Nanobody edits against a Streptomyces peptidoglycan-binding domain-containing protein

The target was a peptidoglycan-binding domain-containing protein from Streptomyces, possibly a single domain of it.

Target sequence: MSGPAAPAAAPSSASSTSASATGSTPQATSWRTSDTLRSGDSGPEVTELQQRLAEASLYTGPMDGTYSESVEDAVRAFQRDRHVRGDPRGAYGPNTRRALESETQEP

Starting nanobody, numbered sequentially along the chain: QVQLVESGGGLVRTGGSLRLSCAASGSSLSGALFKWYRQAPGLQREWIATIGSKGTVYYASSVEGRFTGSRENEETVYLYLNNLEPEDTAVYYCEVLDFSEGVAYWGQGTQVTVSS

Predicted complex (target, then binder):
Amino acid sequence: MSGPAAPAAAPSSASSTSASATGSTPQATSWRTSDTLRSGDSGPEVTELQQRLAEASLYTGPMDGTYSESVEDAVRAFQRDRHVRGDPRGAYGPNTRRALESETQEP
Amino acid sequence: QVQLVESGGGLVRTGGSLRLSCAASGSSLSGALFKWYRQAPGLQREWIATIGSKGTVYYASSVEGRFTGSRENEETVYLYLNNLEPEDTAVYYCEVLDFSEGVAYWGQGTQVTVSS
């Protein structure tokens, strides 16, 4: 999926989005994990976050790749409980990512 | 490169059951995560289930209790569709997220049609 969202079209491309998407090919889409994630974001990076929050027993919602209010609440709880500093509350920034990745396994 | 092939779709009556398969080939996928989606004509794609690398399955509320996912091995997952209704008619797609490479793969889909 290019960009954060998949298009409504067939999964073989990410059109539309407009947004662009990639040099999308029908079979594969790449992503990066360096950006801060926040409410309203979607994509594979959010799916990874959801999985890690579930492993940490902080998230029980859908594994759909959408940064919902439930994800935001779980991130905020993690930041509070682990005293993570330097990121906006409820946003999954570099400091929060480092802390969460240090205590969870990959999905 | 990873290739995904979905299969198992077909025509079934209301109340019937099907088993969908998603087979991946081309590289090691031991840490990968499989997702099932569906798309009915004229609608946006809907997330259905996620199957984790250790076999834990997460479901959308619309299908929980009727659909069951399982992971046969690193390369193959199943989705059992039970108590099917006409609203379940859609093309069902499998997507694999390879977090170690930062790449998502997807297949061409398999058609499920539920007649009343």

All structures and binding effects here were computed, and would need confirming by experiment.

The first step changed the binder's Y to F at position 58 and D to N at position 98. Predicted affinity decreased relative to the starting design, which remained the reference (the best design so far). Y58 had rested against target M63, while D98 only grazed target W31. The edits removed a hydroxyl and a negative charge, but without a reliable pose neither loss could be traced to a contact.

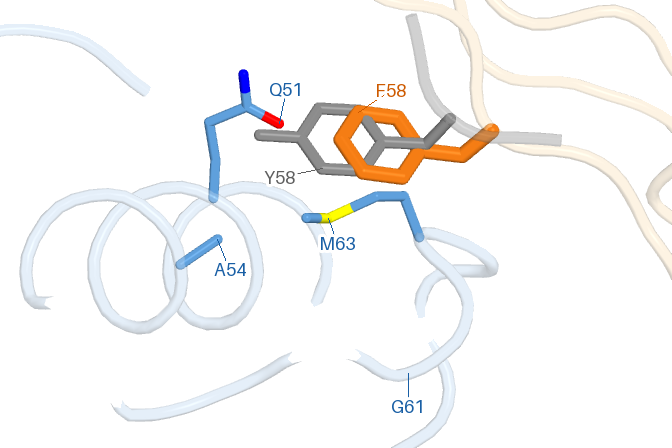
Y to F at position 58 near target Q51, A54 and M63, with the old side chain gray, the new one orange and target residues blue. These views use one predicted model apiece and draw its polar contacts as dashes; only those that persist from model to model count as bonds in the text.

Changing L to Y at position 33 and F to Y at position 99 was predicted to weaken binding. L33 had contacted target Q51 and P107, and F99 target W31, E48 and P107. Larger, more polar side chains may have fitted poorly around that shared proline, although the variant's placement was uncertain.

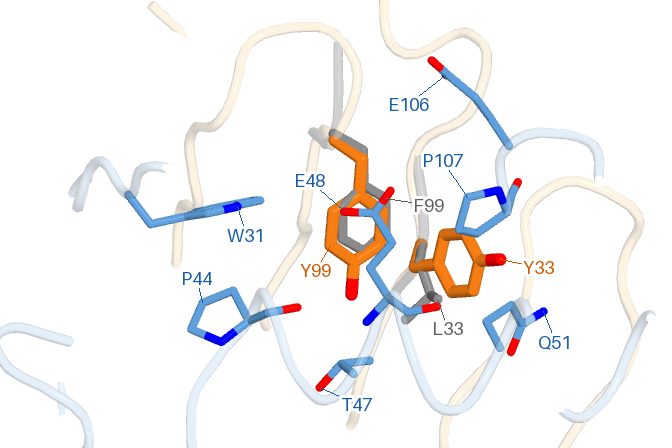
L to Y at position 33 and F to Y at position 99, overlaid on the earlier pose near target W31, Q51 and P107.

With S to D at position 28, predicted affinity decreased. This CDR1 serine had no stable target contact and the variant could not be placed reliably, so the contacts offered no explanation.

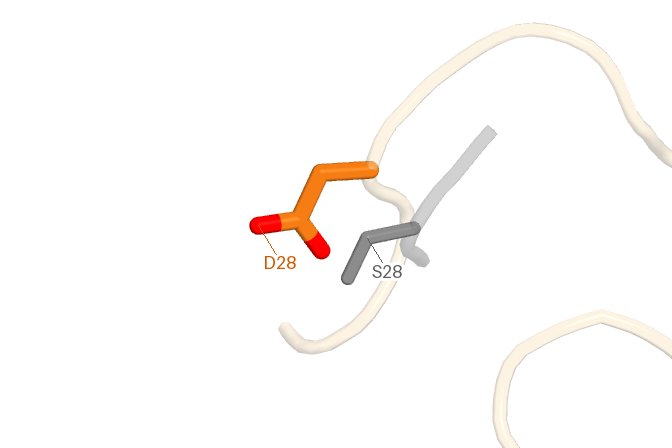
S to D at position 28, with no target residue close enough to draw.

The next step combined G to S at position 102 with Y to W at position 105 and was predicted to weaken binding. In CDR3, G102 had formed a main-chain hydrogen bond with target W31, and Y105 lay against target A28. Both edits added bulk beside the same target strand, but their effects could not be separated.

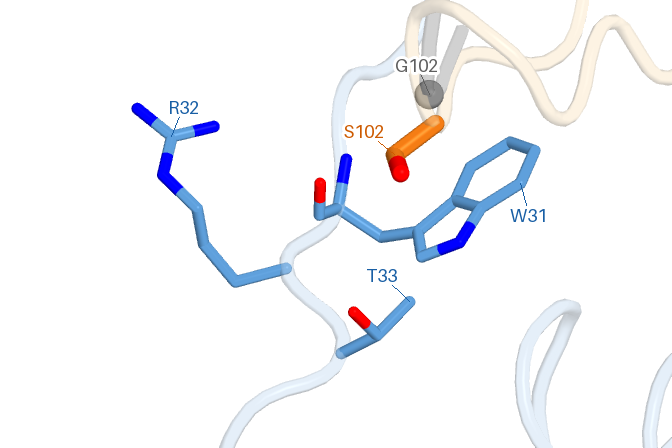
G to S at position 102, overlaid on the earlier pose near target W31, R32 and T33.

After D to E at position 98 and V to I at position 103, predicted affinity decreased. D98 had only brushed target W31, and V103 the target strand from A28 to W31. These faint contacts did not explain the cost of such conservative edits.

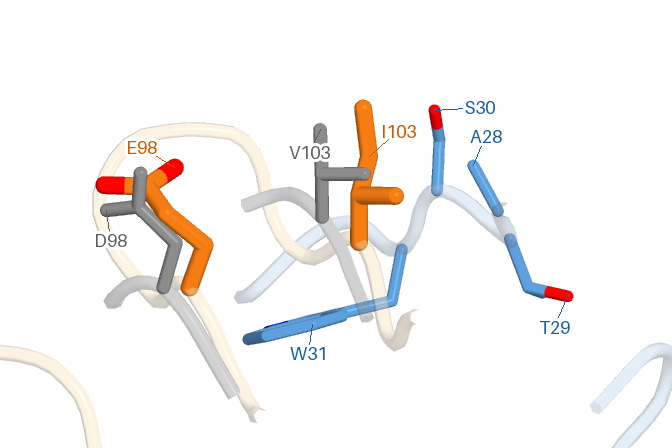
D to E at position 98 and V to I at position 103, overlaid on the earlier pose beside target A28 to W31.

Pairing T to I at position 50 with V to T at position 103 was predicted to weaken binding. T50 in CDR2 had touched target M63 and hydrogen-bonded to its backbone. Isoleucine lacks a hydroxyl for such a bond, a plausible cost, though the pose was uncertain and the other edit may have contributed.

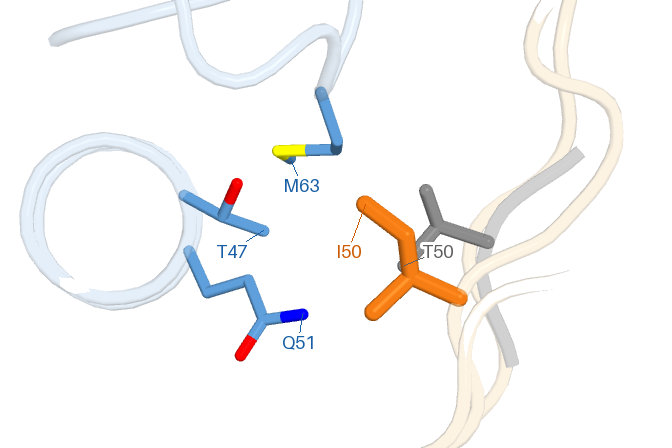
T to I at position 50 near target T47, Q51 and M63.

With G to R at position 102, predicted affinity increased greatly, and the variant became the reference. R102 kept the main-chain hydrogen bond to target W31 and laid its side chain against that tryptophan, while binder A104 lost its own contact with it. Arginine's long chain and flat, charged tip suit an aromatic surface, which probably contributed to the gain.

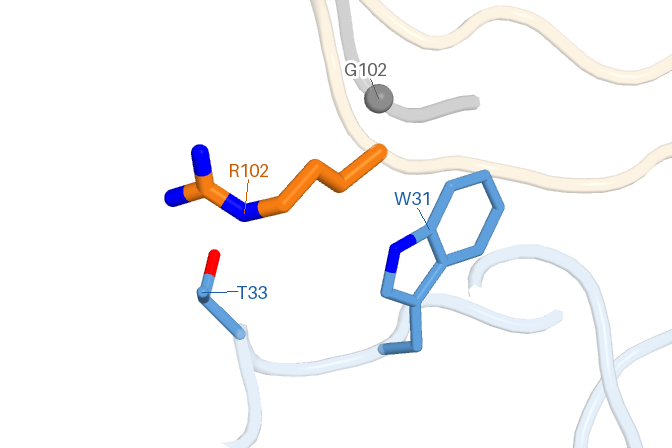
G to R at position 102 near target W31 and T33.

Changing L to F at position 29 and G to N at position 52 was predicted to strengthen binding, and both edits joined R102 in the reference. Neither original residue had a stable target contact, nor did F29. N52, however, hydrogen-bonded to Q51 on the target helix, and binder L4 gained a main-chain bond with target S24. The new amide was the likelier contributor, but no variant isolated it.

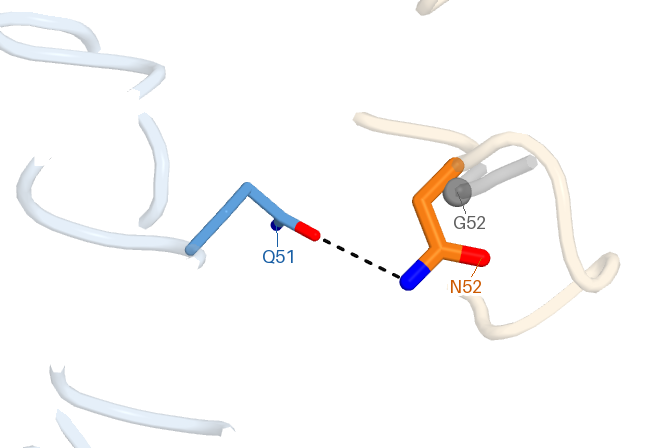
G to N at position 52 near target Q51.

D to G at position 98 was predicted to weaken binding greatly. D98 had made only marginal contact with target W31, too little to explain this. It may instead have supported the shape of CDR3, consistent with the earlier losses in pairs containing N or E here.

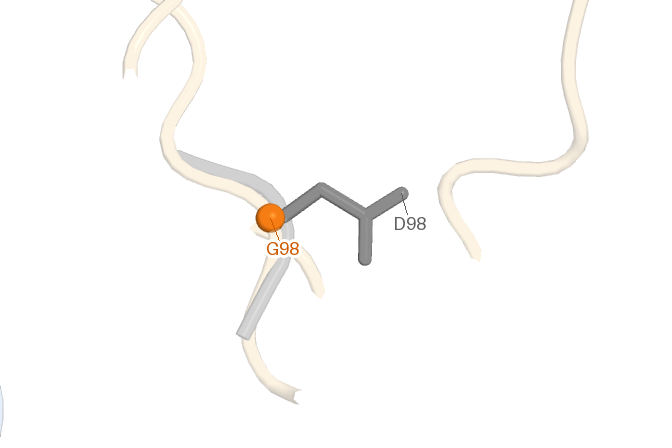
D to G at position 98, overlaid on the earlier pose with no target residue close enough to draw.

When L to E at position 33 accompanied A to K at position 104, predicted affinity decreased sharply. L33 had lain against target Q51 and P107, and A104 shared a main-chain hydrogen bond with target T29. Burying a charge at either site could have been costly, but no dependable pose emerged.

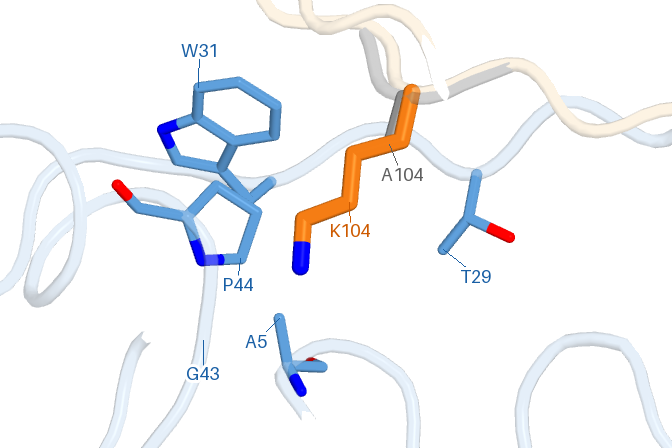
A to K at position 104, overlaid on the earlier pose near target T29, W31 and P44.

An edit of R to F at position 102 was predicted to weaken binding substantially. In the reference, R102 hydrogen-bonded to target T33 besides engaging target W31. The variant's placement was unresolved, but the result suggested that bulk alone was insufficient and that arginine's polar tip or flexibility mattered.

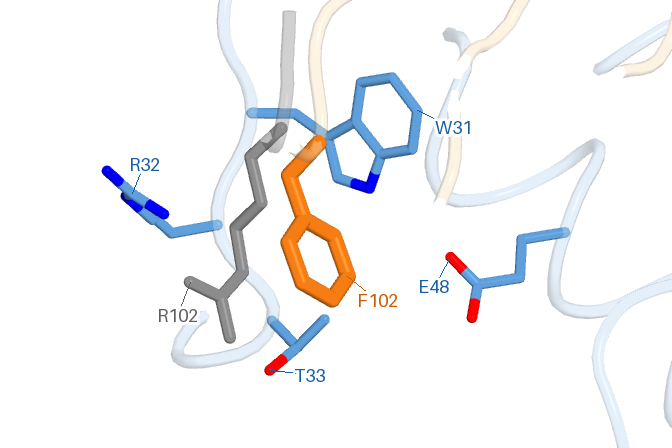
R to F at position 102 near target W31, T33 and E48.

With F to V at position 99, predicted affinity decreased greatly. F99 had reached target W31, P44, E48 and P107, bridging strand, helix and chain end. Valine is also hydrophobic but was probably too short to span them.

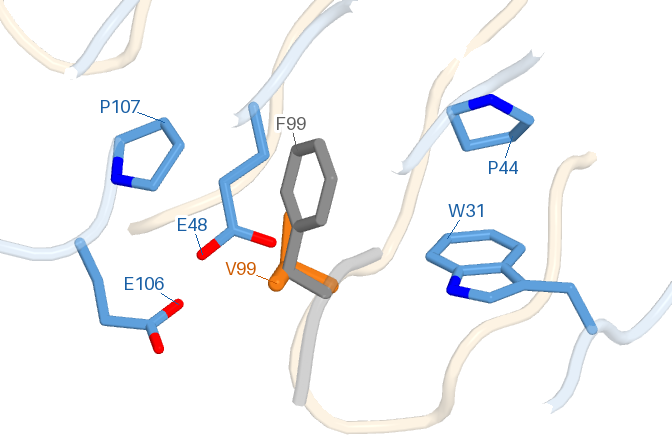
F to V at position 99, overlaid on the earlier pose near target W31, P44, E48 and P107.

Together, E to R at position 95 and V to F at position 103 were predicted to weaken binding markedly. E95 had no persistent target contact, while V103 rested on target A28. Charge reversal within the binder or crowding beside the strand could have been responsible, and the uncertain pose left both open.

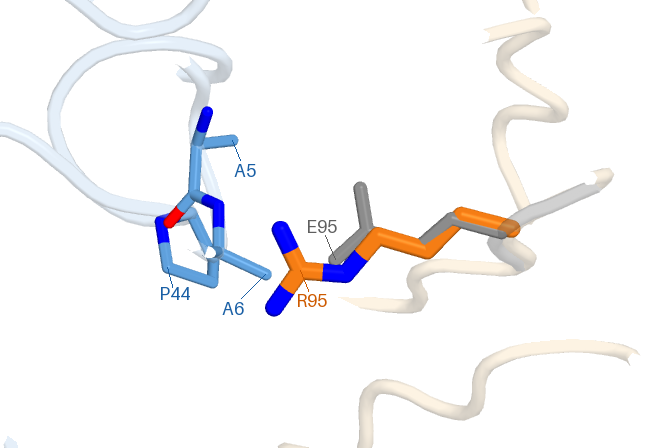
E to R at position 95, overlaid on the earlier pose near target A5, A6 and P44.

Following Y to G at position 58, predicted affinity decreased sharply. Removing the ring ended its contact with target M63. Hydrogen bonds also disappeared from binder W47, N52 and L4 to target M63, Q51 and S24, respectively, suggesting that the tyrosine steadied the wider interface. A new contact from L33 to target T47 and a salt bridge from R102 to target E48 did not compensate.

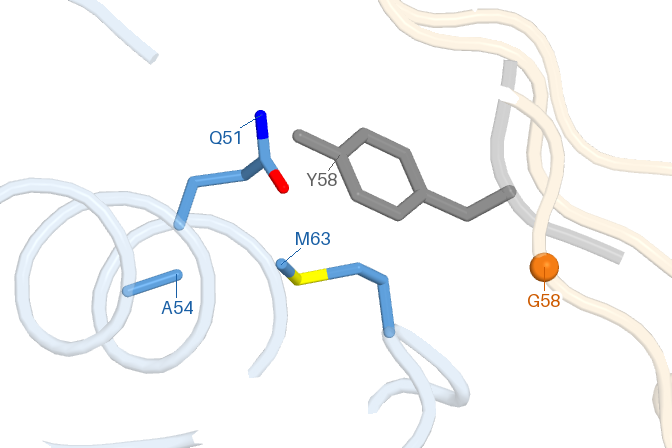
Y to G at position 58 near target Q51, A54 and M63.

A step combining G to F at position 31 and L to N at position 97 was predicted to weaken binding greatly. G31 had skimmed target P107, whereas F31 met target E106. L97 had covered target P44 and T47, but N97 kept only P44. Binder L33 and W106 gained contacts with target T47 and P7, respectively. Losing hydrophobic cover on the helix may have outweighed these gains, though neither edit was tested alone.

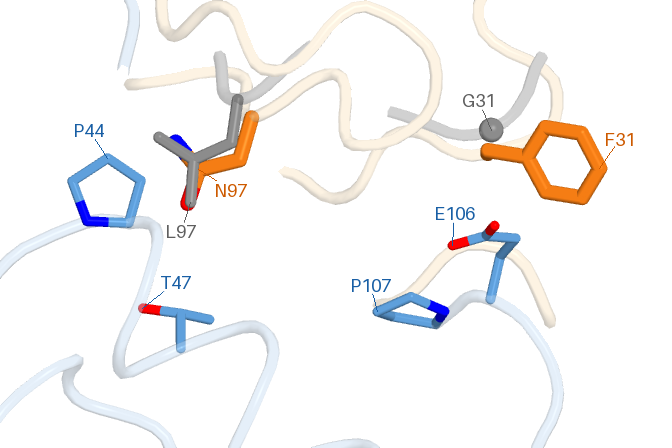
G to F at position 31 and L to N at position 97 near target P44, T47, E106 and P107.

K to M at position 35 left predicted affinity essentially unchanged, and the reference kept lysine. Methionine retained the contact with target D64 but lost both the hydrogen bond and the packing with target T47. A long side chain thus appeared adequate here even without a charge.

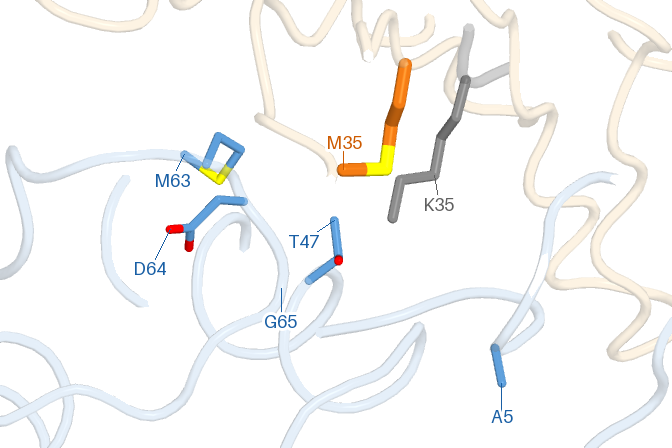
K to M at position 35 near target T47, M63 and D64.

With Y to R at position 58, predicted affinity decreased substantially. The binder adopted a different pose, with R58 forming a salt bridge to target E55 instead of contacting target M63. The charge pair apparently could not replace the original arrangement.

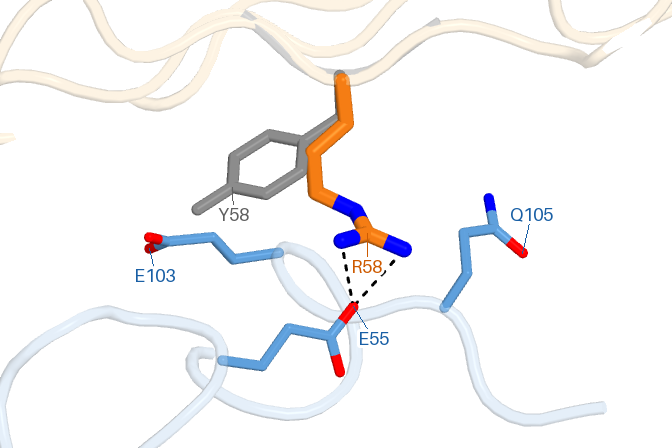
Y to R at position 58, with the old binder overlaid on the new pose near target E55, E103 and Q105.

Changing L to D at position 97 was predicted to weaken binding greatly. No reliable pose emerged, but a short, charged side chain would probably cover target P44 and T47 less well than leucine, and might be repelled by target E48.

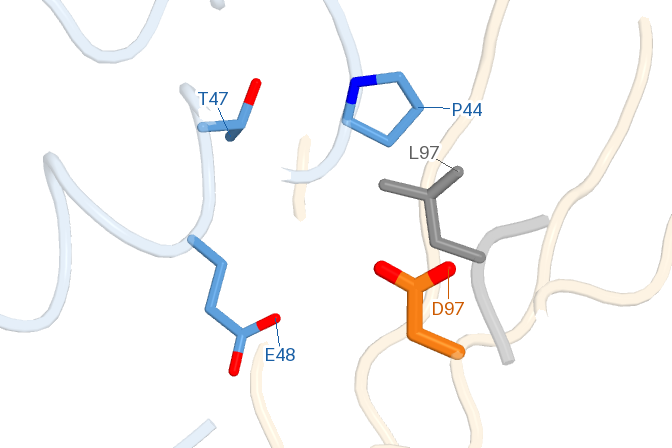
L to D at position 97 near target P44, T47 and E48.

After F to Y at position 99 and Y to N at position 105, predicted affinity decreased sharply. One edit added a hydroxyl to the ring nestled among target W31, P44, E48 and P107, and the other removed the ring lying against target P26 and A28. Either could have disturbed the fit, and the variant's position remained uncertain.

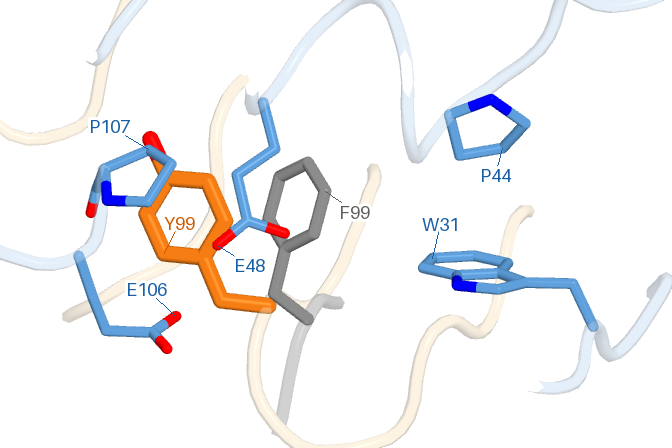
F to Y at position 99, overlaid on the earlier pose near target W31, P44, E48 and P107.

The best design overall carried L to F at position 29, G to N at position 52 and G to R at position 102. Its interface was modelled with confidence, and its predicted affinity was far higher than that of the starting design.

Final sequence: QVQLVESGGGLVRTGGSLRLSCAASGSSFSGALFKWYRQAPGLQREWIATINSKGTVYYASSVEGRFTGSRENEETVYLYLNNLEPEDTAVYYCEVLDFSERVAYWGQGTQVTVSS

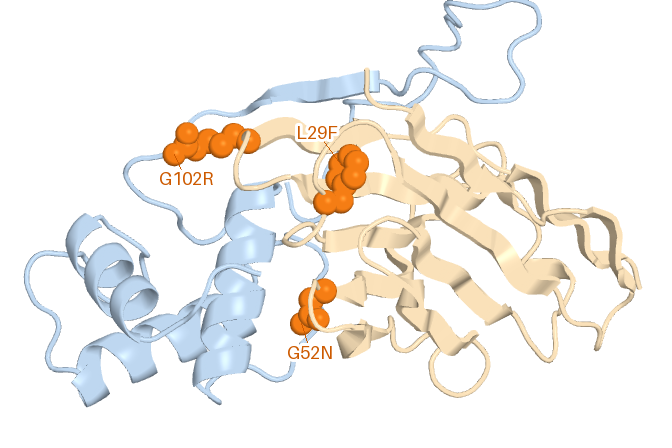
The final complex, with the target pale blue, the binder pale orange and the side chains edited at positions 29, 52 and 102 as orange spheres.

The predictions favored a binder whose main chain at positions 102, 104 and 106 paired with the target strand at W31, T29 and Q27. Arginine at 102, lying against target W31, gave the clearest gain. The target helix around P44 was best served by hydrophobic side chains, leucine at 97 and phenylalanine at 99. Around target M63, the favored binder had tyrosine at 58, alongside hydrogen bonds from W47 and T50. An amide at 52 for target Q51, leucine at 33 and tyrosine at 105 were also favored, though only on evidence from paired edits, while position 35 accepted lysine or methionine. The predictions argued against shrinking the rings at 58 or 99, placing arginine at 58 or phenylalanine at 102, making 97 polar, and replacing D98, despite its slight contact with the target.